# Shaping a nanobody against a DUF982 domain-containing protein

The starting design is a 122-residue nanobody set against a largely helical patch of a DUF982 domain-containing protein from Hyphomicrobiales.

Target sequence: MSEKTFATPIHLKLSSKRQTVVRTVWEAHELLRQWPGRRGREYRAALQRCLDALDGLTSVNRASRCFAAAARESGLLLA

Starting nanobody: QVQLQESGGGLVQAGGSLRLSCAVSGSTVKIYVMDWYRQAPGKQRELVASLVGRRFIYYADSVKGRFTITRDNAKNTVYLQMNSLKPEDTAVYYCHAFTMSDSSSYEVGQYWGQGTQVTVSS

Numbering runs sequentially along each chain, without an antibody numbering scheme. The binder's CDR1 loop rests on target L51, CDR2 covers target W26 and L54, and CDR3 lies along target R44, L47 and Q48. Binder D35 forms a salt bridge with target R33.

All structures and binding outcomes here are computational predictions, not observations. Each step changes the binder and is compared with the baseline, the best design so far.

## Step 1: Y32L and R55K

Y32 packs on target L51 and hydrogen-bonds to target D52, while R55 grazes target D55. Predicted affinity is much higher, and this becomes the baseline. L32 touches target L47 and L51, and K55 packs on target D55 with a backbone hydrogen bond. Leucine plausibly suits the nonpolar patch, though either change could be responsible.

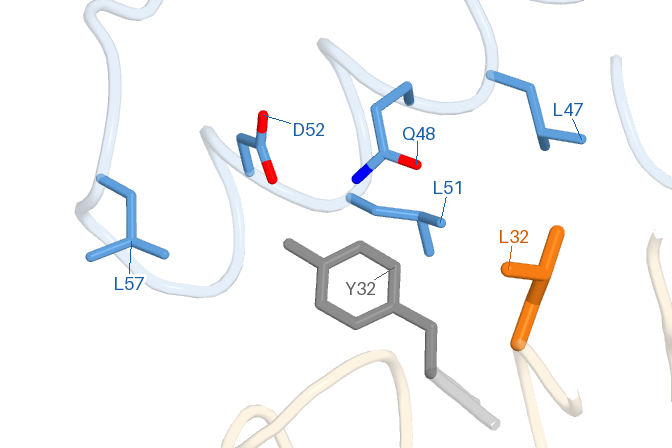
Y32L near target L47, L51 and D52, with the old side chain gray, the new one orange and target residues blue. Each close-up shows one of several predicted models, with close polar atoms joined by dashes; the text goes by what most predictions agree on, which may be fewer bonds.

## Step 2: V52A and F56Y

V52 contacts target W26 and L51; F56 packs against target M1, W26 and L54. The modelled interaction gets stronger, so both changes stay. A52 makes only light contact, while Y56 holds target W26 and L54 and retains a backbone hydrogen bond to target D55. A smaller residue 52 may let CDR2 settle closer.

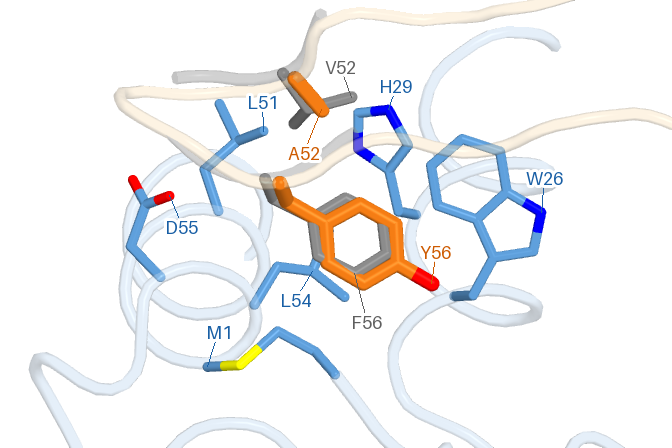
V52A and F56Y beside target W26, L51 and L54.

## Step 3: L32V and S105W

L32 spans target L47 and L51, and S105 brushes target R44. Computed binding goes down, and the pair is discarded. W105 packs on target R44, but V32 loses target L47, suggesting that valine is too short.

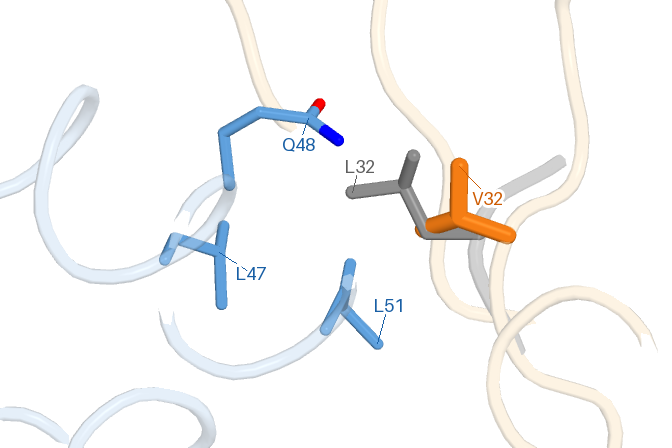
L32V beside target L47, Q48 and L51.

## Step 4: V33T and K55R

V33 leans on target R33, and K55 on target D55. The calculation favors the pair, which is carried forward. T33 keeps its packing and hydrogen-bonds to target H29, while the restored R55 bonds to the backbone of target D55. Threonine may help by adding a hydroxyl without adding bulk.

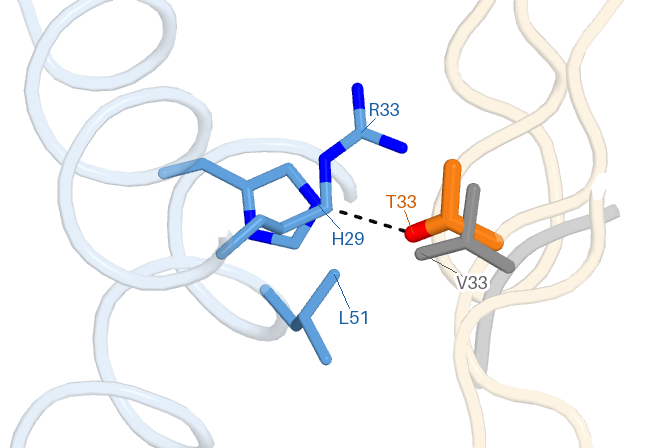
V33T near target H29 and R33.

## Step 5: D35T, R55N and Y56A

D35 pairs with target R33, R55 hydrogen-bonds to target D55, and Y56 covers target W26 and L54. The modelled interaction gets much weaker, leaving the baseline unchanged. The salt bridge disappears, N55 keeps only part of the hydrogen bonding, and A56 loses target W26. Any of these losses could matter.

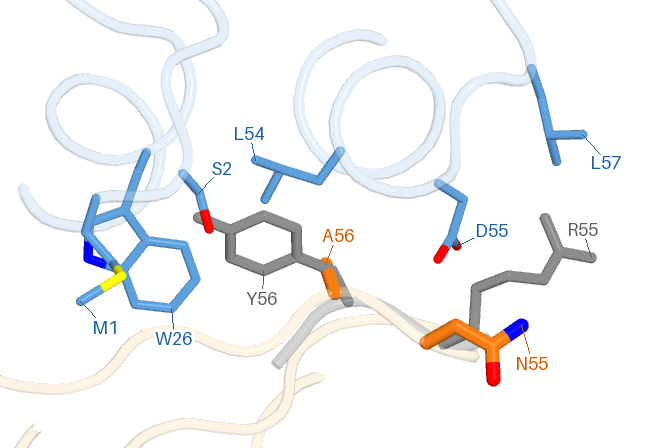
R55N and Y56A near target W26, L54 and D55.

## Step 6: Y58R, M100I and Y106A

Y58 packs on target W26; M100 and Y106 only skim target L47 and R44, respectively. Predicted affinity is higher, and all three enter the baseline. R58 stays on target W26 and adds a salt bridge to target E3, while I100 and A106 make little or no contact. The charge pair may help, but its contribution is not isolated.

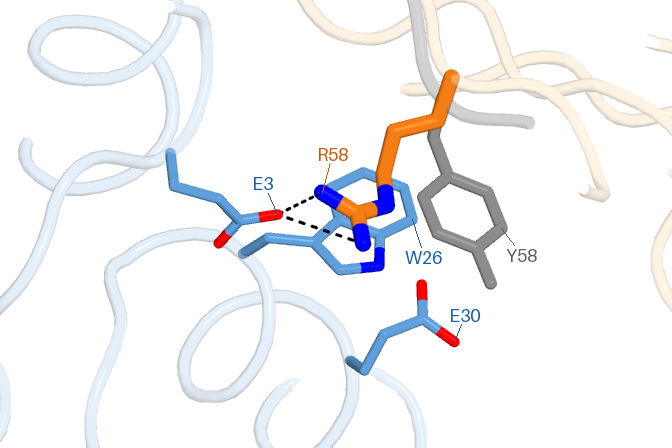
Y58R beside target E3 and W26.

## Step 7: R54L, D102G and Q110H

R54 contacts target D55 and L57, D102 has no lasting partner, and Q110 hydrogen-bonds to the backbone of target R33. Computed binding goes up, making this the baseline. L54 stays on target D55, and G102 grazes target R44. H110 keeps the hydrogen bond and also packs on target R33, while A106 now meets target Y43. This added packing may explain the gain.

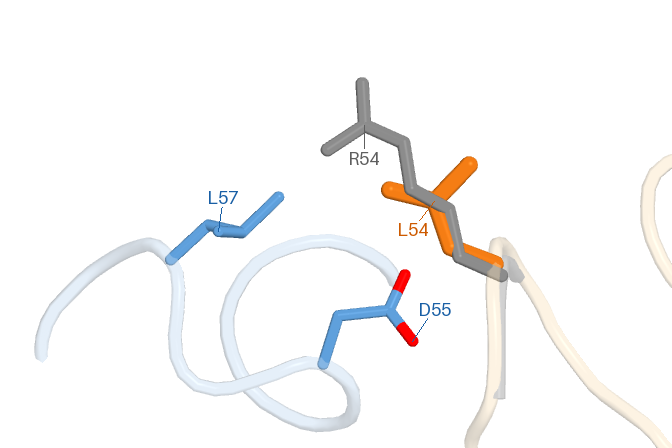
R54L near target D55 and L57.

## Step 8: R58Y and S105D

R58 engages target E3 and W26, and S105 lightly touches target R39 and R44. Predicted affinity is about the same, so the baseline stands. Y58 gives up the salt bridge, while D105 forms one with target R38. The two effects may cancel, or both may be small.

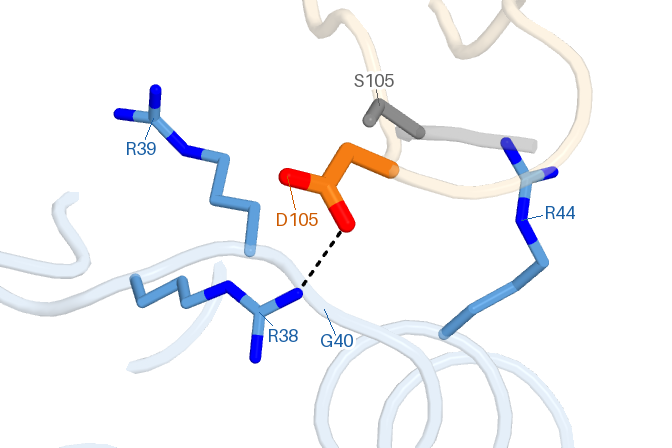
S105D near target R38, R39 and R44.

## Step 9: L54I, S104T and A106P

Binder L54 rests on target D55, S104 brushes target R44, and A106 packs on target Y43. The calculation shows no clear preference, and nothing is adopted. I54 preserves the leucine's contacts, T104 stays peripheral, and P106 spreads over target R39, G40, Y43 and R44. Broader contact here brings no evident benefit.

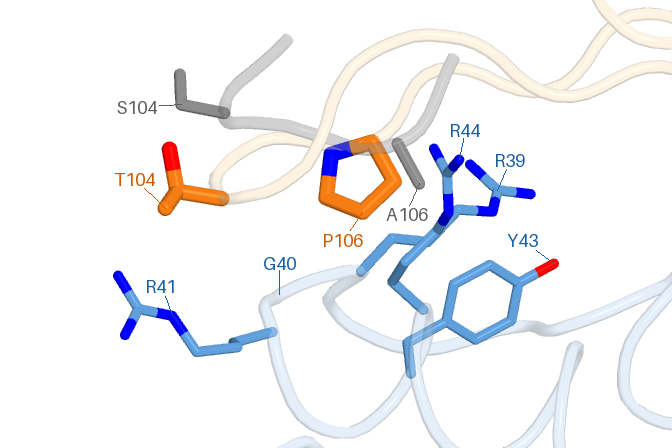
S104T and A106P along target R39, G40, Y43 and R44.

## Step 10: S50Y, S101A and A106T

S50 sits against target W26, S101 grazes target R44, and A106 touches target Y43. The calculation disfavors the set, which is dropped. Y50 hydrogen-bonds to target H29, E30 and R33, A101 bonds to target R44 through the backbone, and T106 shifts toward target R39. However, binder T33 and F98 lose their contacts with target H29, so the large ring may displace useful neighbors.

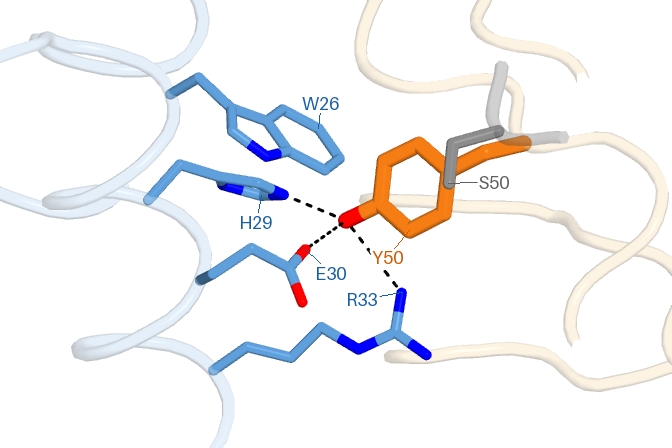
S50Y among target W26, H29, E30 and R33.

## Step 11: S50L and S103P

S50 contacts target W26, and S103 makes a backbone hydrogen bond to target R44. Computed binding goes down sharply; neither change stays. L50 still touches target W26, but binder F98 again leaves target H29. P103, which lacks a backbone NH, loses the hydrogen bond. Both crowding and a constrained loop are possible causes.

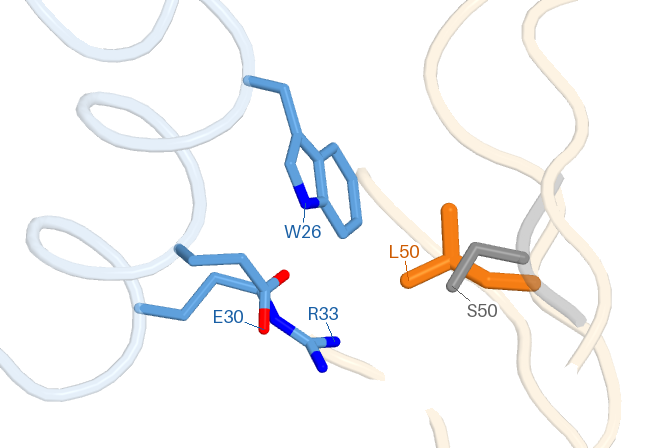
S50L near target W26, E30 and R33.

## Step 12: L32S and V108K

L32 covers target L47 and L51, while V108 packs on target R39 and Y43. The modelled interaction gets weaker, and the baseline holds. S32 scarcely reaches target L51, and K108 gains a backbone hydrogen bond to target R39 but leaves Y43. Both changes sacrifice nonpolar packing, the likely cost.

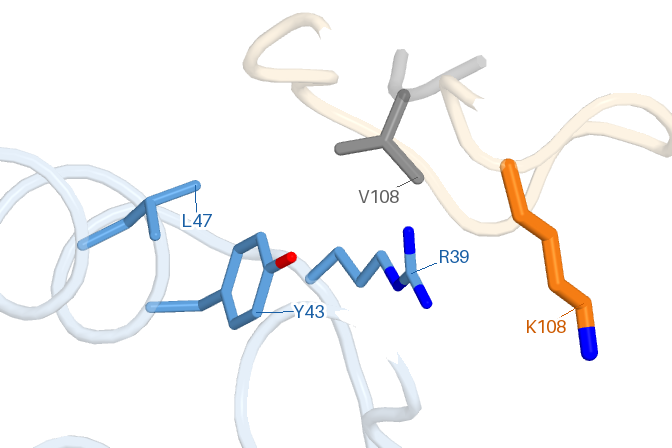
V108K beside target R39 and Y43.

## Step 13: F98I and S103D

F98 spans target H29, R33 and L47, and S103 bonds to target R44 through the backbone. Predicted affinity is far lower, so both are set aside. I98 reaches only target R33, and D103 has no stable contact despite the nearby arginines. Binder A106 and V108 also lose packing, suggesting that CDR3 shifts.

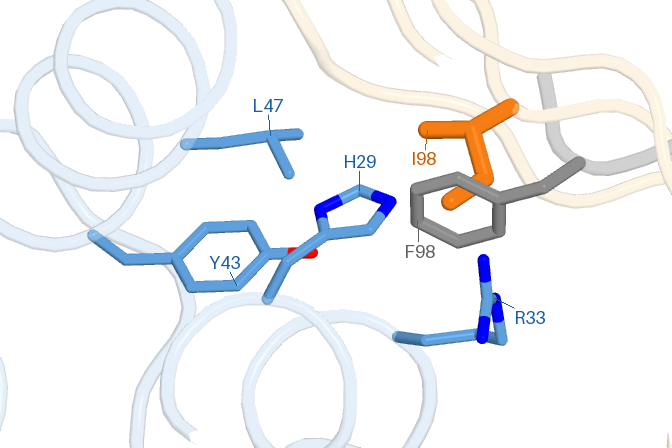
F98I near target H29, R33 and L47.

## Step 14: A52P and R58Y

A52 sits lightly among target W26, H29, L51, L54 and D55; R58 engages target E3 and W26. The pair is strongly disfavored by the calculation and is not kept. P52 packs on target W26, H29 and L54, but binder L54 loses its packing on target D55. Y58 lacks the salt bridge. Since R58Y is tolerated alongside S105D in step 8, distortion by proline is the likelier cause.

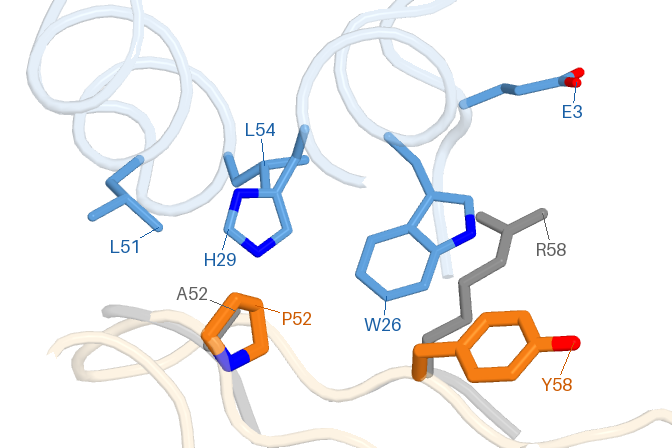
A52P and R58Y near target E3, W26, H29 and L54.

## Step 15: D35Y and S105Q

D35 makes its salt bridge to target R33, and S105 skims target R39 and R44. Computed binding is essentially unchanged, as is the baseline. Y35 packs on target W26, E30 and R33 and hydrogen-bonds to the latter two, perhaps compensating for the lost charge pair. Q105 remains marginal.

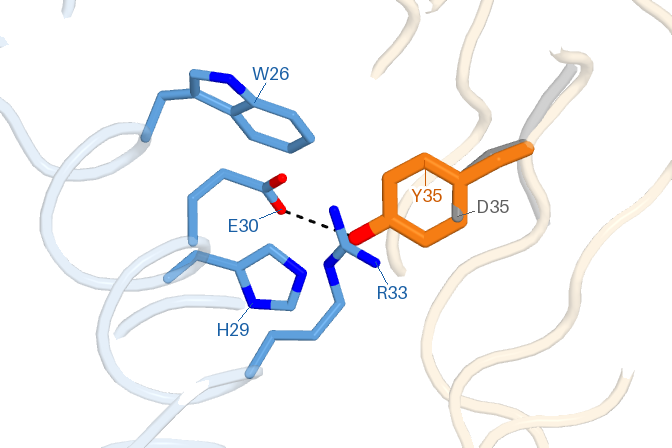
D35Y beside target W26, E30 and R33.

## Step 16: A52G and S105T

A52 lies close to target W26, H29 and L51, and S105 to target R39 and R44. The modelled interaction becomes far weaker, and the pair is dropped. T105 behaves like serine, but G52 only grazes target D55, and binder L32, T33 and S50 all lose contacts. Alanine's methyl group may help seat these neighbors.

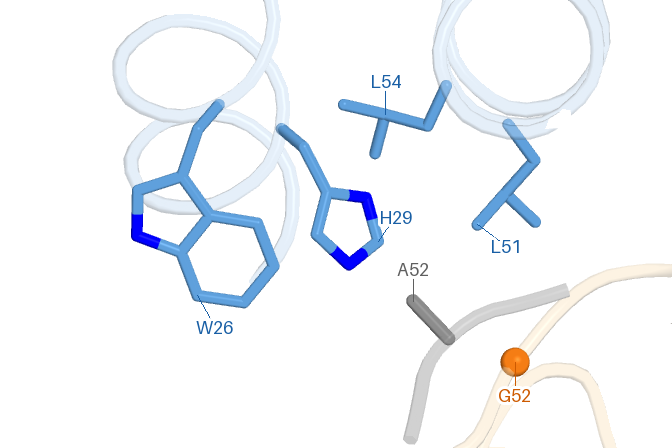
A52G near target W26, H29, L51 and L54.

## Step 17: S50I and A106L

S50 touches target W26, and A106 touches target Y43. Predicted affinity is much lower, so neither is retained. I50 stays on target W26, while L106 trades target Y43 for R39, G40 and R44. Binder F98 loses target H29, as with every larger residue 50, which is consistent with crowding.

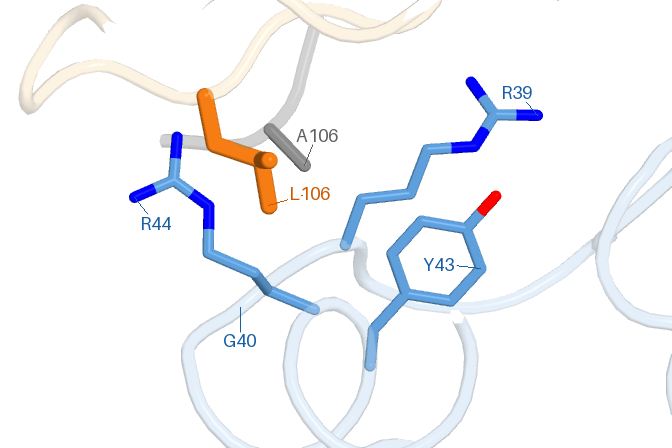
A106L beside target R39, G40, Y43 and R44.

## The resulting design

The best design comes from step 7 and carries Y32L, V33T, V52A, R54L, F56Y, Y58R, M100I, D102G, Y106A and Q110H. Its predicted affinity is far higher than the starting design's, and its interface is modelled with confidence.

Final nanobody: QVQLQESGGGLVQAGGSLRLSCAVSGSTVKILTMDWYRQAPGKQRELVASLAGLRYIRYADSVKGRFTITRDNAKNTVYLQMNSLKPEDTAVYYCHAFTISGSSSAEVGHYWGQGTQVTVSS

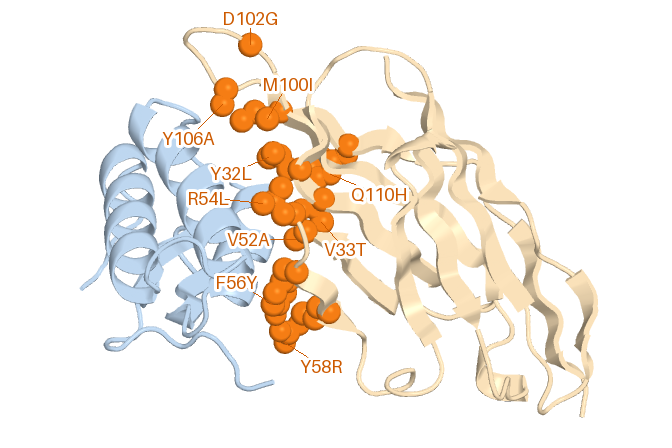
The final complex, with the target pale blue, the binder pale orange and side chains that differ from the start as orange spheres.

## What this target wants

Because changes come in groups, preferences at single positions are inferences. The predictions favor nonpolar coverage of the target's helices: binder L32 on target L47 and L51, Y56 on target W26 and L54, and F98 across target H29, R33 and L47. Binder A106 and V108 add compact packing at target Y43.

Polar partners complete the interface. Binder T33 bonds to target H29, D35 and H110 engage target R33, and R58 reaches target E3. Backbone hydrogen bonds link binder residues 54 to 56 with target D55, and S103 with target R44. The salt bridges appear replaceable, since tyrosine at binder position 35 or 58 is tolerated in some combinations.

The calculation favors keeping binder position 50 small and position 52 as alanine. It disfavors designs with bulk at 50, glycine or proline at 52, shorter side chains at 32, loss of the rings at 56 or 98, lysine at 108, or proline or aspartate at 103. Extra contacts alone do not reliably raise predicted affinity, especially when they come at the expense of existing ones.